A phenylalanine on a strand, close to a helix bearing a proline and acidic side chains, marked this site on the target, a hydantoinase B/oxoprolinase domain-containing protein. An 89-residue minibinder faced it mainly through its fourth helix. All structures and binding effects here were computed, not measured in a laboratory.

Target sequence: MNNVTFGDESMGYYETIAGGAGAGEGFDGRSGVHTHMTNTRITDPEVLESRYPVILREFRLRENSGGAGKWRGGDGVVRSLQFRRPLSLSLLTERRVFSPYGLHGGAHGARGMNLLKRKSRTMNLGGKITLPIETGDVLEIQTPGGGGFGTRQSDK

Starting binder, the first parent sequence: SRGEDAADELMARLLEKALREKAAGKPLSLKNVKREAAKMNEAELRHMIRAADRMKEELRAAGKEESDAFRFVNYSDIYIYQVYIMALQ

The two are predicted to dock like this:
Amino acid sequence: MNNVTFGDESMGYYETIAGGAGAGEGFDGRSGVHTHMTNTRITDPEVLESRYPVILREFRLRENSGGAGKWRGGDGVVRSLQFRRPLSLSLLTERRVFSPYGLHGGAHGARGMNLLKRKSRTMNLGGKITLPIETGDVLEIQTPGGGGFGTRQSDK
Amino acid sequence: SRGEDAADELMARLLEKALREKAAGKPLSLKNVKREAAKMNEAELRHMIRAADRMKEELRAAGKEESDAFRFVNYSDIYIYQVYIMALQ
Repeated sequence: MNNVTFGDESMGYYETIAGGAGAGEGFDGRSGVHTHMTNTRITDPEVLESRYPVILREFRLRENSGGAGKWRGGDGVVRSLQFRRPLSLSLLTERRVFSPYGLHGGAHGARGMNLLKRKSRTMNLGGKITLPIETGDVLEIQTPGGGGFGTRQSDK
Repeated sequence: SRGEDAADELMARLLEKALREKAAGKPLSLKNVKREAAKMNEAELRHMIRAADRMKEELRAAGKEESDAFRFVNYSDIYIYQVYIMALQ
């Protein structure tokens, strides 16, 4: 799970951010997979910025974050938000300490990471935290890659 | 490559149109980007993402990171990436 919540007395916002899916026998893991209650579309960038006090700075694949194997784990994503005013931020995320494991000889996927860039500092927030945000803070969420499946074959 | 050149041209046309509309008092809008992205396959979307990235770097190098042009190209990049990610599923 990669859940982001922020708000103040006048508004609240919640989203979950996709990670890489694990590979299995006969298939690669899919990249940027939205799971269970997050099967809804991601809010369009212009709508997000018009409704909430944020600037959407980045959204892209974390290339090669999926674990290697006969079947490769899916890649996670990078999503960065800059905050335009003070508010409270809450993160509820997993796989920031332990990598998503591979199966049957597959390699682990990359760990997720939650970074807060404030002025000239970058702070690793860890997986589960609530903290006050200052104007101009940039939250960078890197979601985990999925684990690989099976021992890698020789290259063709 | 031909796909990259076509994507650069399309991205430039989308930007030019958005800036003309902004100058005419309309807000910057992704409507034309959305229309074009809806016609694209995975490879075309990838080319468009790369075109947007190249334009962002050019605008950044020119000191225009706070411009309407950069804002539009960055919105387009993010939106197209969202579409591209969904296409991978």

## Variant 1: Q82L

Binder Gln82, on helix 4, lay against target Ile42 and Phe59. Its replacement was computed to be highly favorable and was carried forward. Leucine kept Phe59 and reached target Val33 and Met37, a nonpolar patch that probably suited it better than an amide in this pose.

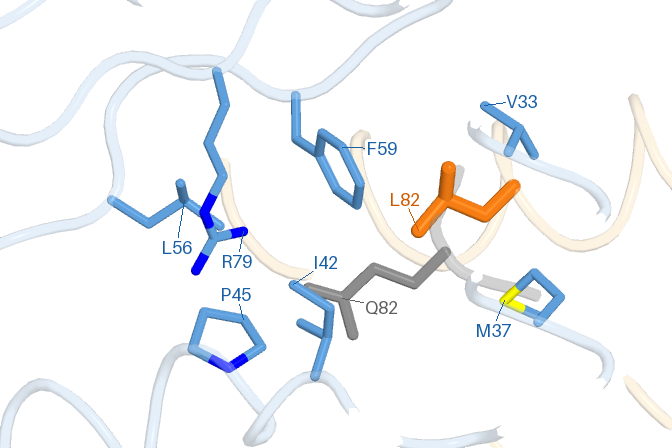
Q82L near target Val33, Met37 and Phe59, with the old side chain gray, the new one orange and target residues blue. The close-ups each come from a single predicted structure, whose polar contacts are dashed; some don't hold up in repeat predictions, and the text doesn't count them.

## Variant 2: Y81N

The binder's Tyr81 touched target Arg60 and Leu61 and hydrogen-bonded to the Leu61 backbone. With asparagine there, the modelled interface deteriorated sharply. The pose shifted and Asn81 met Phe59 and Arg60, suggesting that losing the ring's reach to Leu61 was costly in this background.

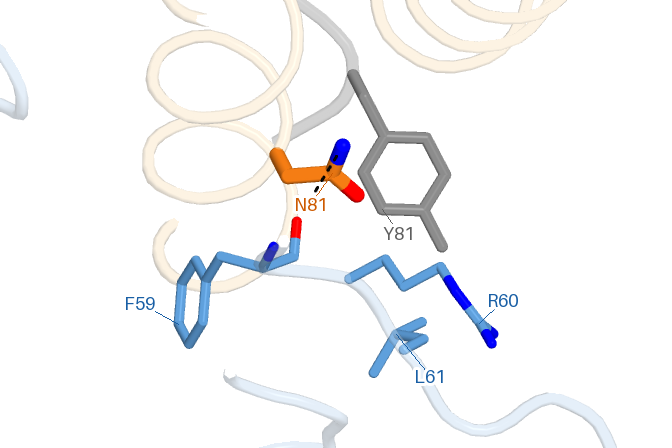
Y81N beside target Phe59, Arg60 and Leu61.

## Variant 3: D77N/L82Q

On helix 4, Asp77 had no consistent partner, while Leu82 touched target Val33, Met37 and Phe59. The pair ranked worse than the parent sequence. Asn77 stayed unengaged, and Gln82 returned to target Ile42 and Phe59 in a shifted pose. Losing leucine's nonpolar contacts was the likely cause, given variant 1.

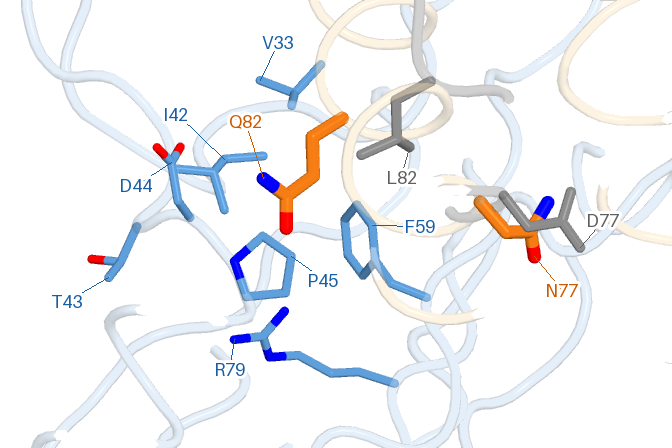
D77N/L82Q with target Val33, Ile42 and Phe59.

## Variant 4: A12E/Y75L/L82Q

Binder Ala12, on helix 1, lay outside the interface, and Leu82 occupied the nonpolar patch. Tyr75, on helix 4, covered target Pro45, Glu46, Glu49 and Leu56, hydrogen-bonding to Glu49. This variant underperformed in silico. The binder moved, and Leu75 retained only Glu49. New hydrogen bonds from Gln82 to target Arg79 and the Thr43 backbone apparently did not offset the losses.

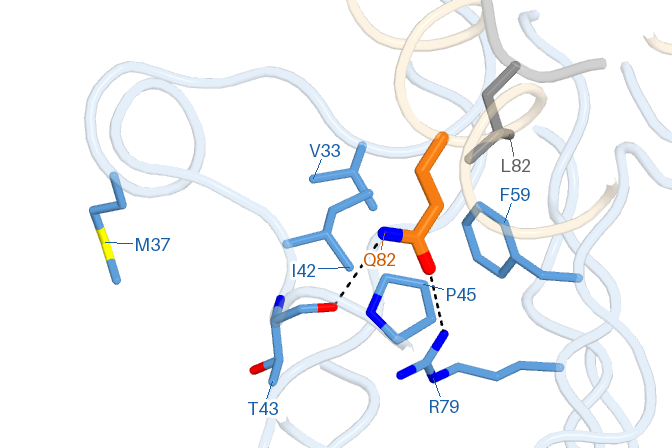
L82Q among target Ile42, Thr43, Phe59 and Arg79.

## Variant 5: I78E/V83T/Q89V

Ile78, on binder helix 4, rested on target Leu56, Glu58 and Phe59. Binder Val83 had no regular partner, and the terminal Gln89 touched target His34. The combination was predicted to be very harmful, and the binder could not be reliably placed. A carboxylate between hydrophobic residues and Glu58 was a plausible cause, though it was not tested alone.

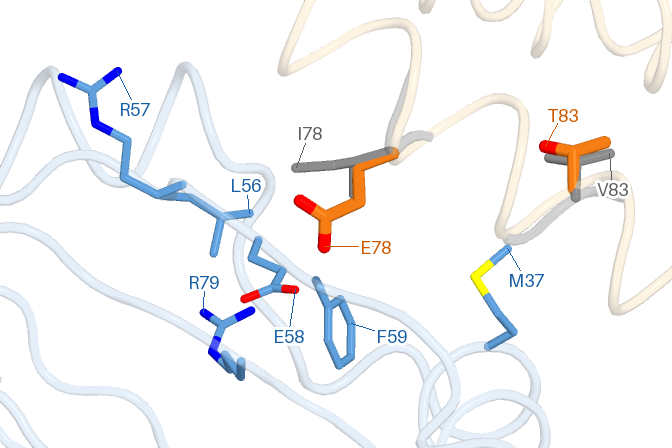
I78E/V83T overlaid on the parent sequence's pose, with target Met37, Leu56, Glu58 and Phe59.

## Variant 6: Y75L/Y81N/L82Q

Three binder residues changed together: Tyr75 on the target's acidic helix, Tyr81 by target Arg60 and Leu61, and Leu82 in the nonpolar patch. The variant ranked better and became the parent sequence.

In a shifted pose, Leu75 met target Pro45, while Asn81 and Gln82 hydrogen-bonded to the backbone of target Phe59 and Thr43, respectively. Binder Ile78 and Tyr79 also reached Pro45, and Lys34 gained a salt bridge to target Glu46. Each replacement had appeared in a poorer variant, so their value probably depended on one another, perhaps because smaller side chains let both amides settle against the target backbone.

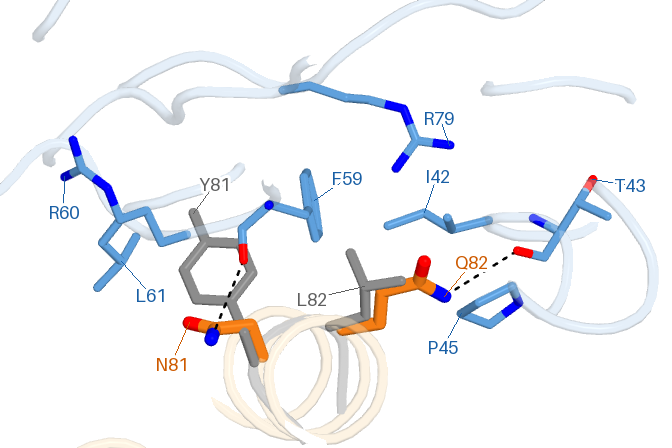
Y81N/L82Q near target Thr43, Phe59 and Arg60, with the old binder overlaid on the new pose.

## Variant 7: L88V/Q89H

At the binder's C-terminus, Leu88 touched target Leu61, and Gln89 hydrogen-bonded with target Arg30 and Gly32. Replacing both was computed to be unfavorable. Val88 lost its contact, probably being too short, and His89 leaned on Arg30 without either hydrogen bond. Either loss could have mattered.

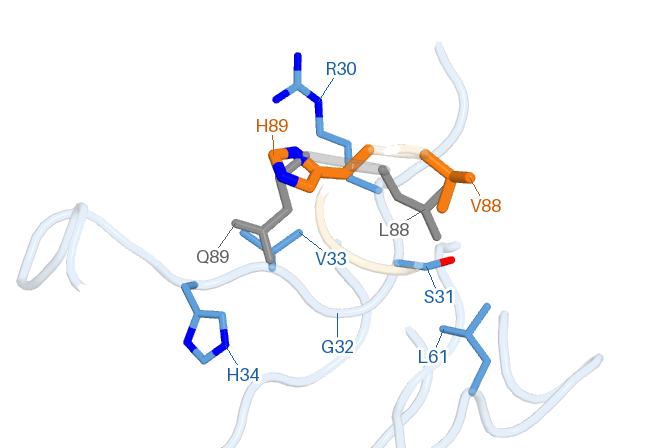
L88V/Q89H with target Arg30, Gly32 and Leu61.

## Variant 8: I78R

Binder Ile78 now sat between target Pro45 and the strand from Leu56 to Phe59. Arginine ranked far worse. It kept those neighbors and even hydrogen-bonded to the backbone of Leu56 and Arg57, but burying a charge likely cost more than those bonds returned.

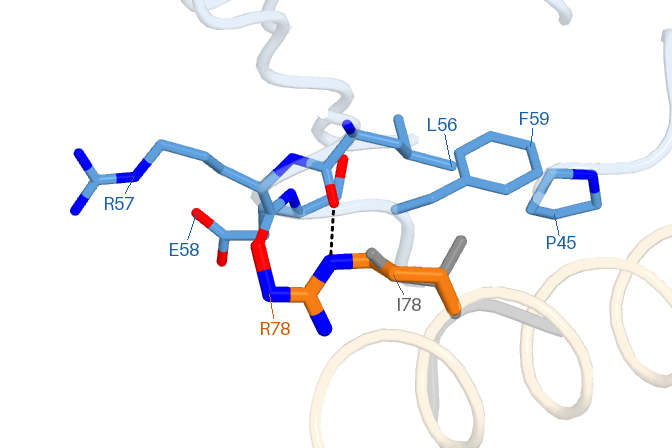
I78R between target Pro45 and Leu56 through Phe59.

## Variant 9: K34H/I78W/Y84I

Lys34, on binder helix 2, formed salt bridges with target Asp44 and Glu46. Binder Ile78 lay between Pro45 and the target strand, and Tyr84 grazed target Leu61. The variant badly underperformed in silico, yielding no dependable pose. Tryptophan may have been too bulky, and mostly neutral histidine would replace lysine's charge poorly, but the effects were not separated.

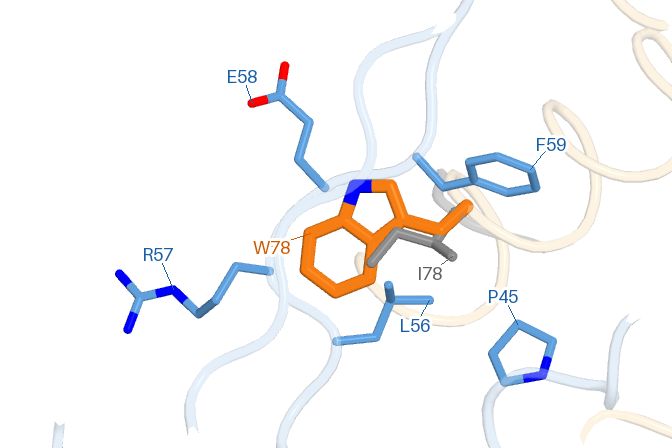
I78W with target Pro45, Leu56 and Phe59.

## Variant 10: Y79A/M86I

On helix 4, Tyr79 contacted target Pro45, while Met86 had no lasting contact. The modelled interface deteriorated. Ala79 still touched Pro45 and Ile86 remained free, so the contacts gave no clear explanation, although alanine would cover less of the proline.

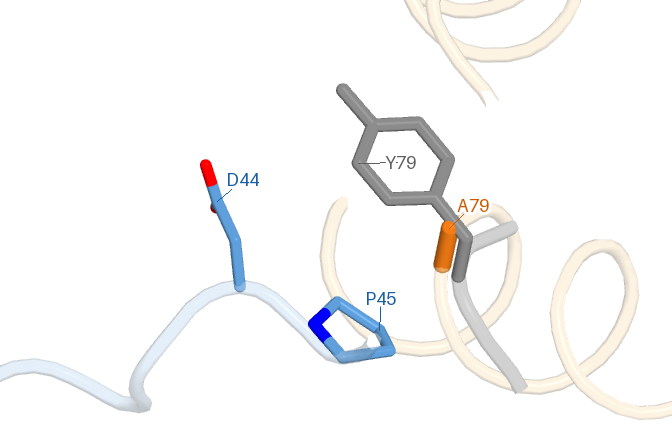
Y79A beside target Asp44 and Pro45.

## Variant 11: Y79W

The same binder tyrosine, against target Pro45, became tryptophan. This was predicted to be harmless but no real gain, and it was not kept. Trp79 touched target Asp44 as well as Pro45, suggesting that either aromatic ring could cover this surface.

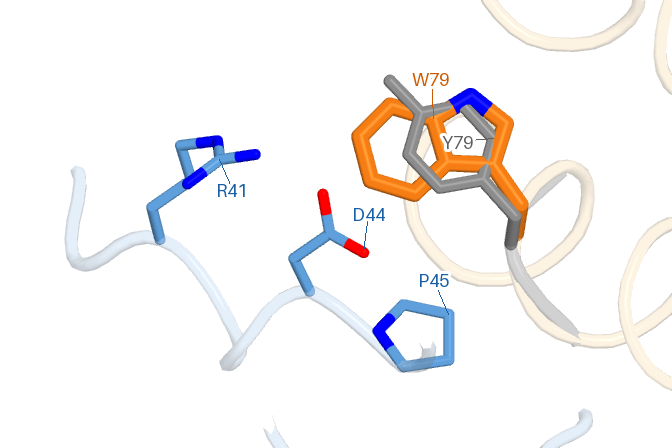
Y79W near target Arg41, Asp44 and Pro45.

## Variant 12: A69D/L75R

Ala69, on helix 4, had no settled partner, and binder Leu75 touched target Pro45. The variant ranked about level with the parent sequence, which stayed. Asp69 remained unengaged, while Arg75 met target Glu46 and formed a salt bridge with Glu49. That pairing may simply have balanced the lost proline contact.

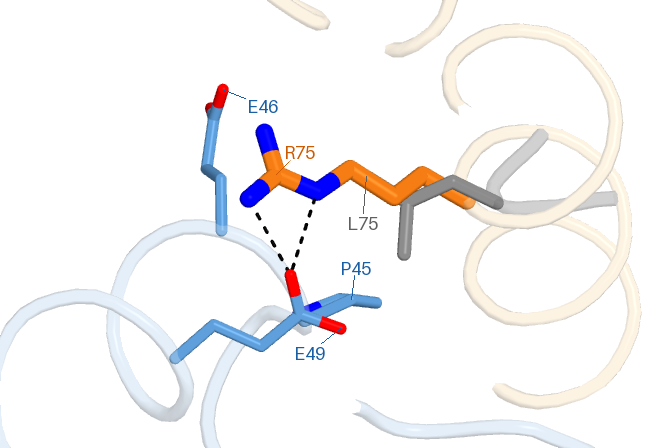
L75R with target Pro45, Glu46 and Glu49.

## Variant 13: L75F/Q82M

Binder Leu75 and Gln82 both touched target Pro45, and Gln82 also engaged Ile42, Phe59 and the Thr43 backbone. The replacements were predicted to be harmful. Phe75 spread onto target Glu46 and Glu49, while Met82 kept only Ile42 and Phe59. The lost backbone hydrogen bond may have mattered, though neither replacement was isolated.

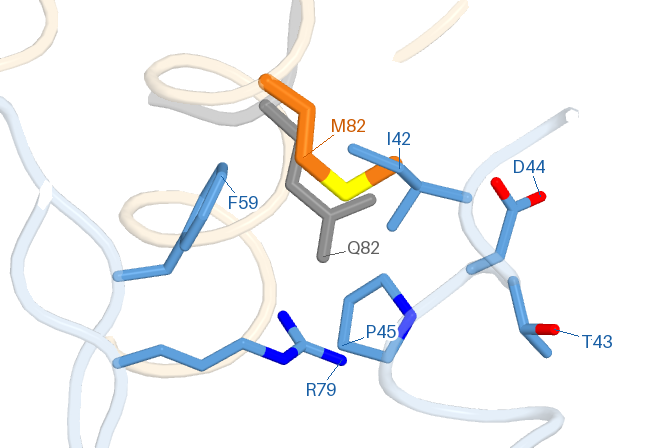
Q82M among target Ile42, Thr43 and Phe59.

## Variant 14: E16R/D77N

Neither Glu16, on binder helix 1, nor Asp77, on helix 4, consistently touched the target. The modelled interface improved, and both replacements joined the parent sequence. Arg16 made no contact, Asn77 only brushed target Phe59, and binder Leu75 gained target Glu46. These contacts explained little, but reduced negative charge may have suited the acidic site.

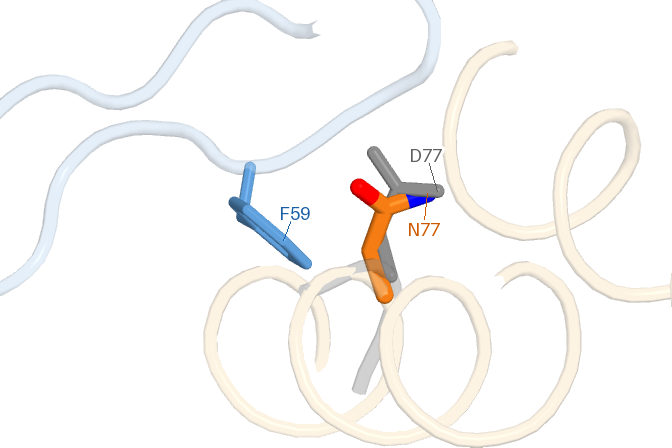
D77N beside target Phe59.

## Variant 15: R71K/I78K

Binder Arg71, on helix 4, formed a salt bridge with target Glu49, and Ile78 touched target Pro45, Leu56, Glu58 and Phe59. The double replacement was computed to be strongly unfavorable. Lys71 lost the bridge, and Lys78 exchanged Phe59 for Arg57. Charge at position 78 was again a likely burden, possibly compounded by the missing bridge.

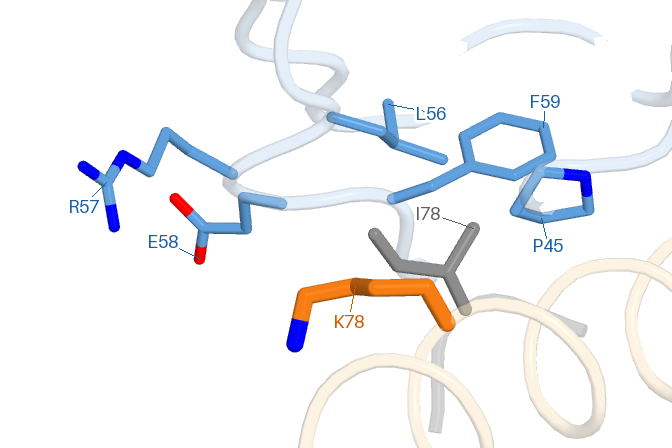
I78K with target Pro45 and Leu56 through Phe59.

## The resulting design

Variant 14 was the best overall and ranked far better than the start. It carried E16R/Y75L/D77N/Y81N, with position 82 back at glutamine.

Final sequence: SRGEDAADELMARLLRKALREKAAGKPLSLKNVKREAAKMNEAELRHMIRAADRMKEELRAAGKEESDAFRFVNLSNIYINQVYIMALQ

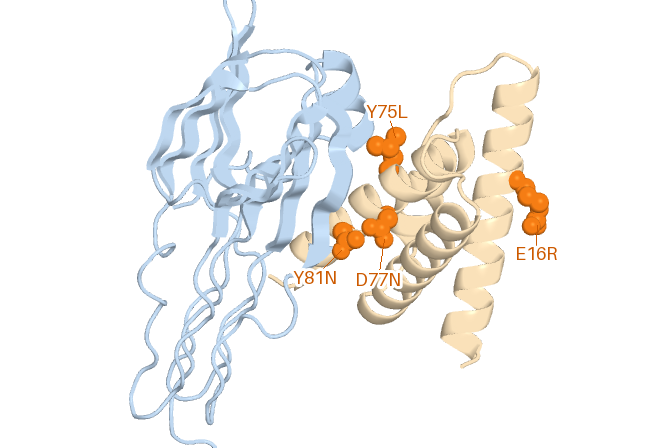
The final complex, with the target pale blue, the binder pale orange and side chains that differ from the start as orange spheres.

## What the predictions favored

The predictions favored a helix with a compact hydrophobic residue, Ile78, between target Pro45 and Phe59. An aromatic ring at binder position 79 covered Pro45, and nonpolar Ile85 and Leu88 lay against target Leu61. With leucine at binder position 75, the amides of Asn81 and Gln82 bonded to the target backbone. These three were favored as a set, since the earlier pose preferred Tyr81 and Leu82, although position 75 later tolerated arginine. Binder Lys34 and Arg71 supplied positive charge for target Asp44, Glu46 and Glu49.

The clearest thing to avoid was charge or great bulk at binder position 78, where every such variant ranked far worse. Variants that trimmed Tyr79 or altered the Leu88 and Gln89 pair were also disfavored.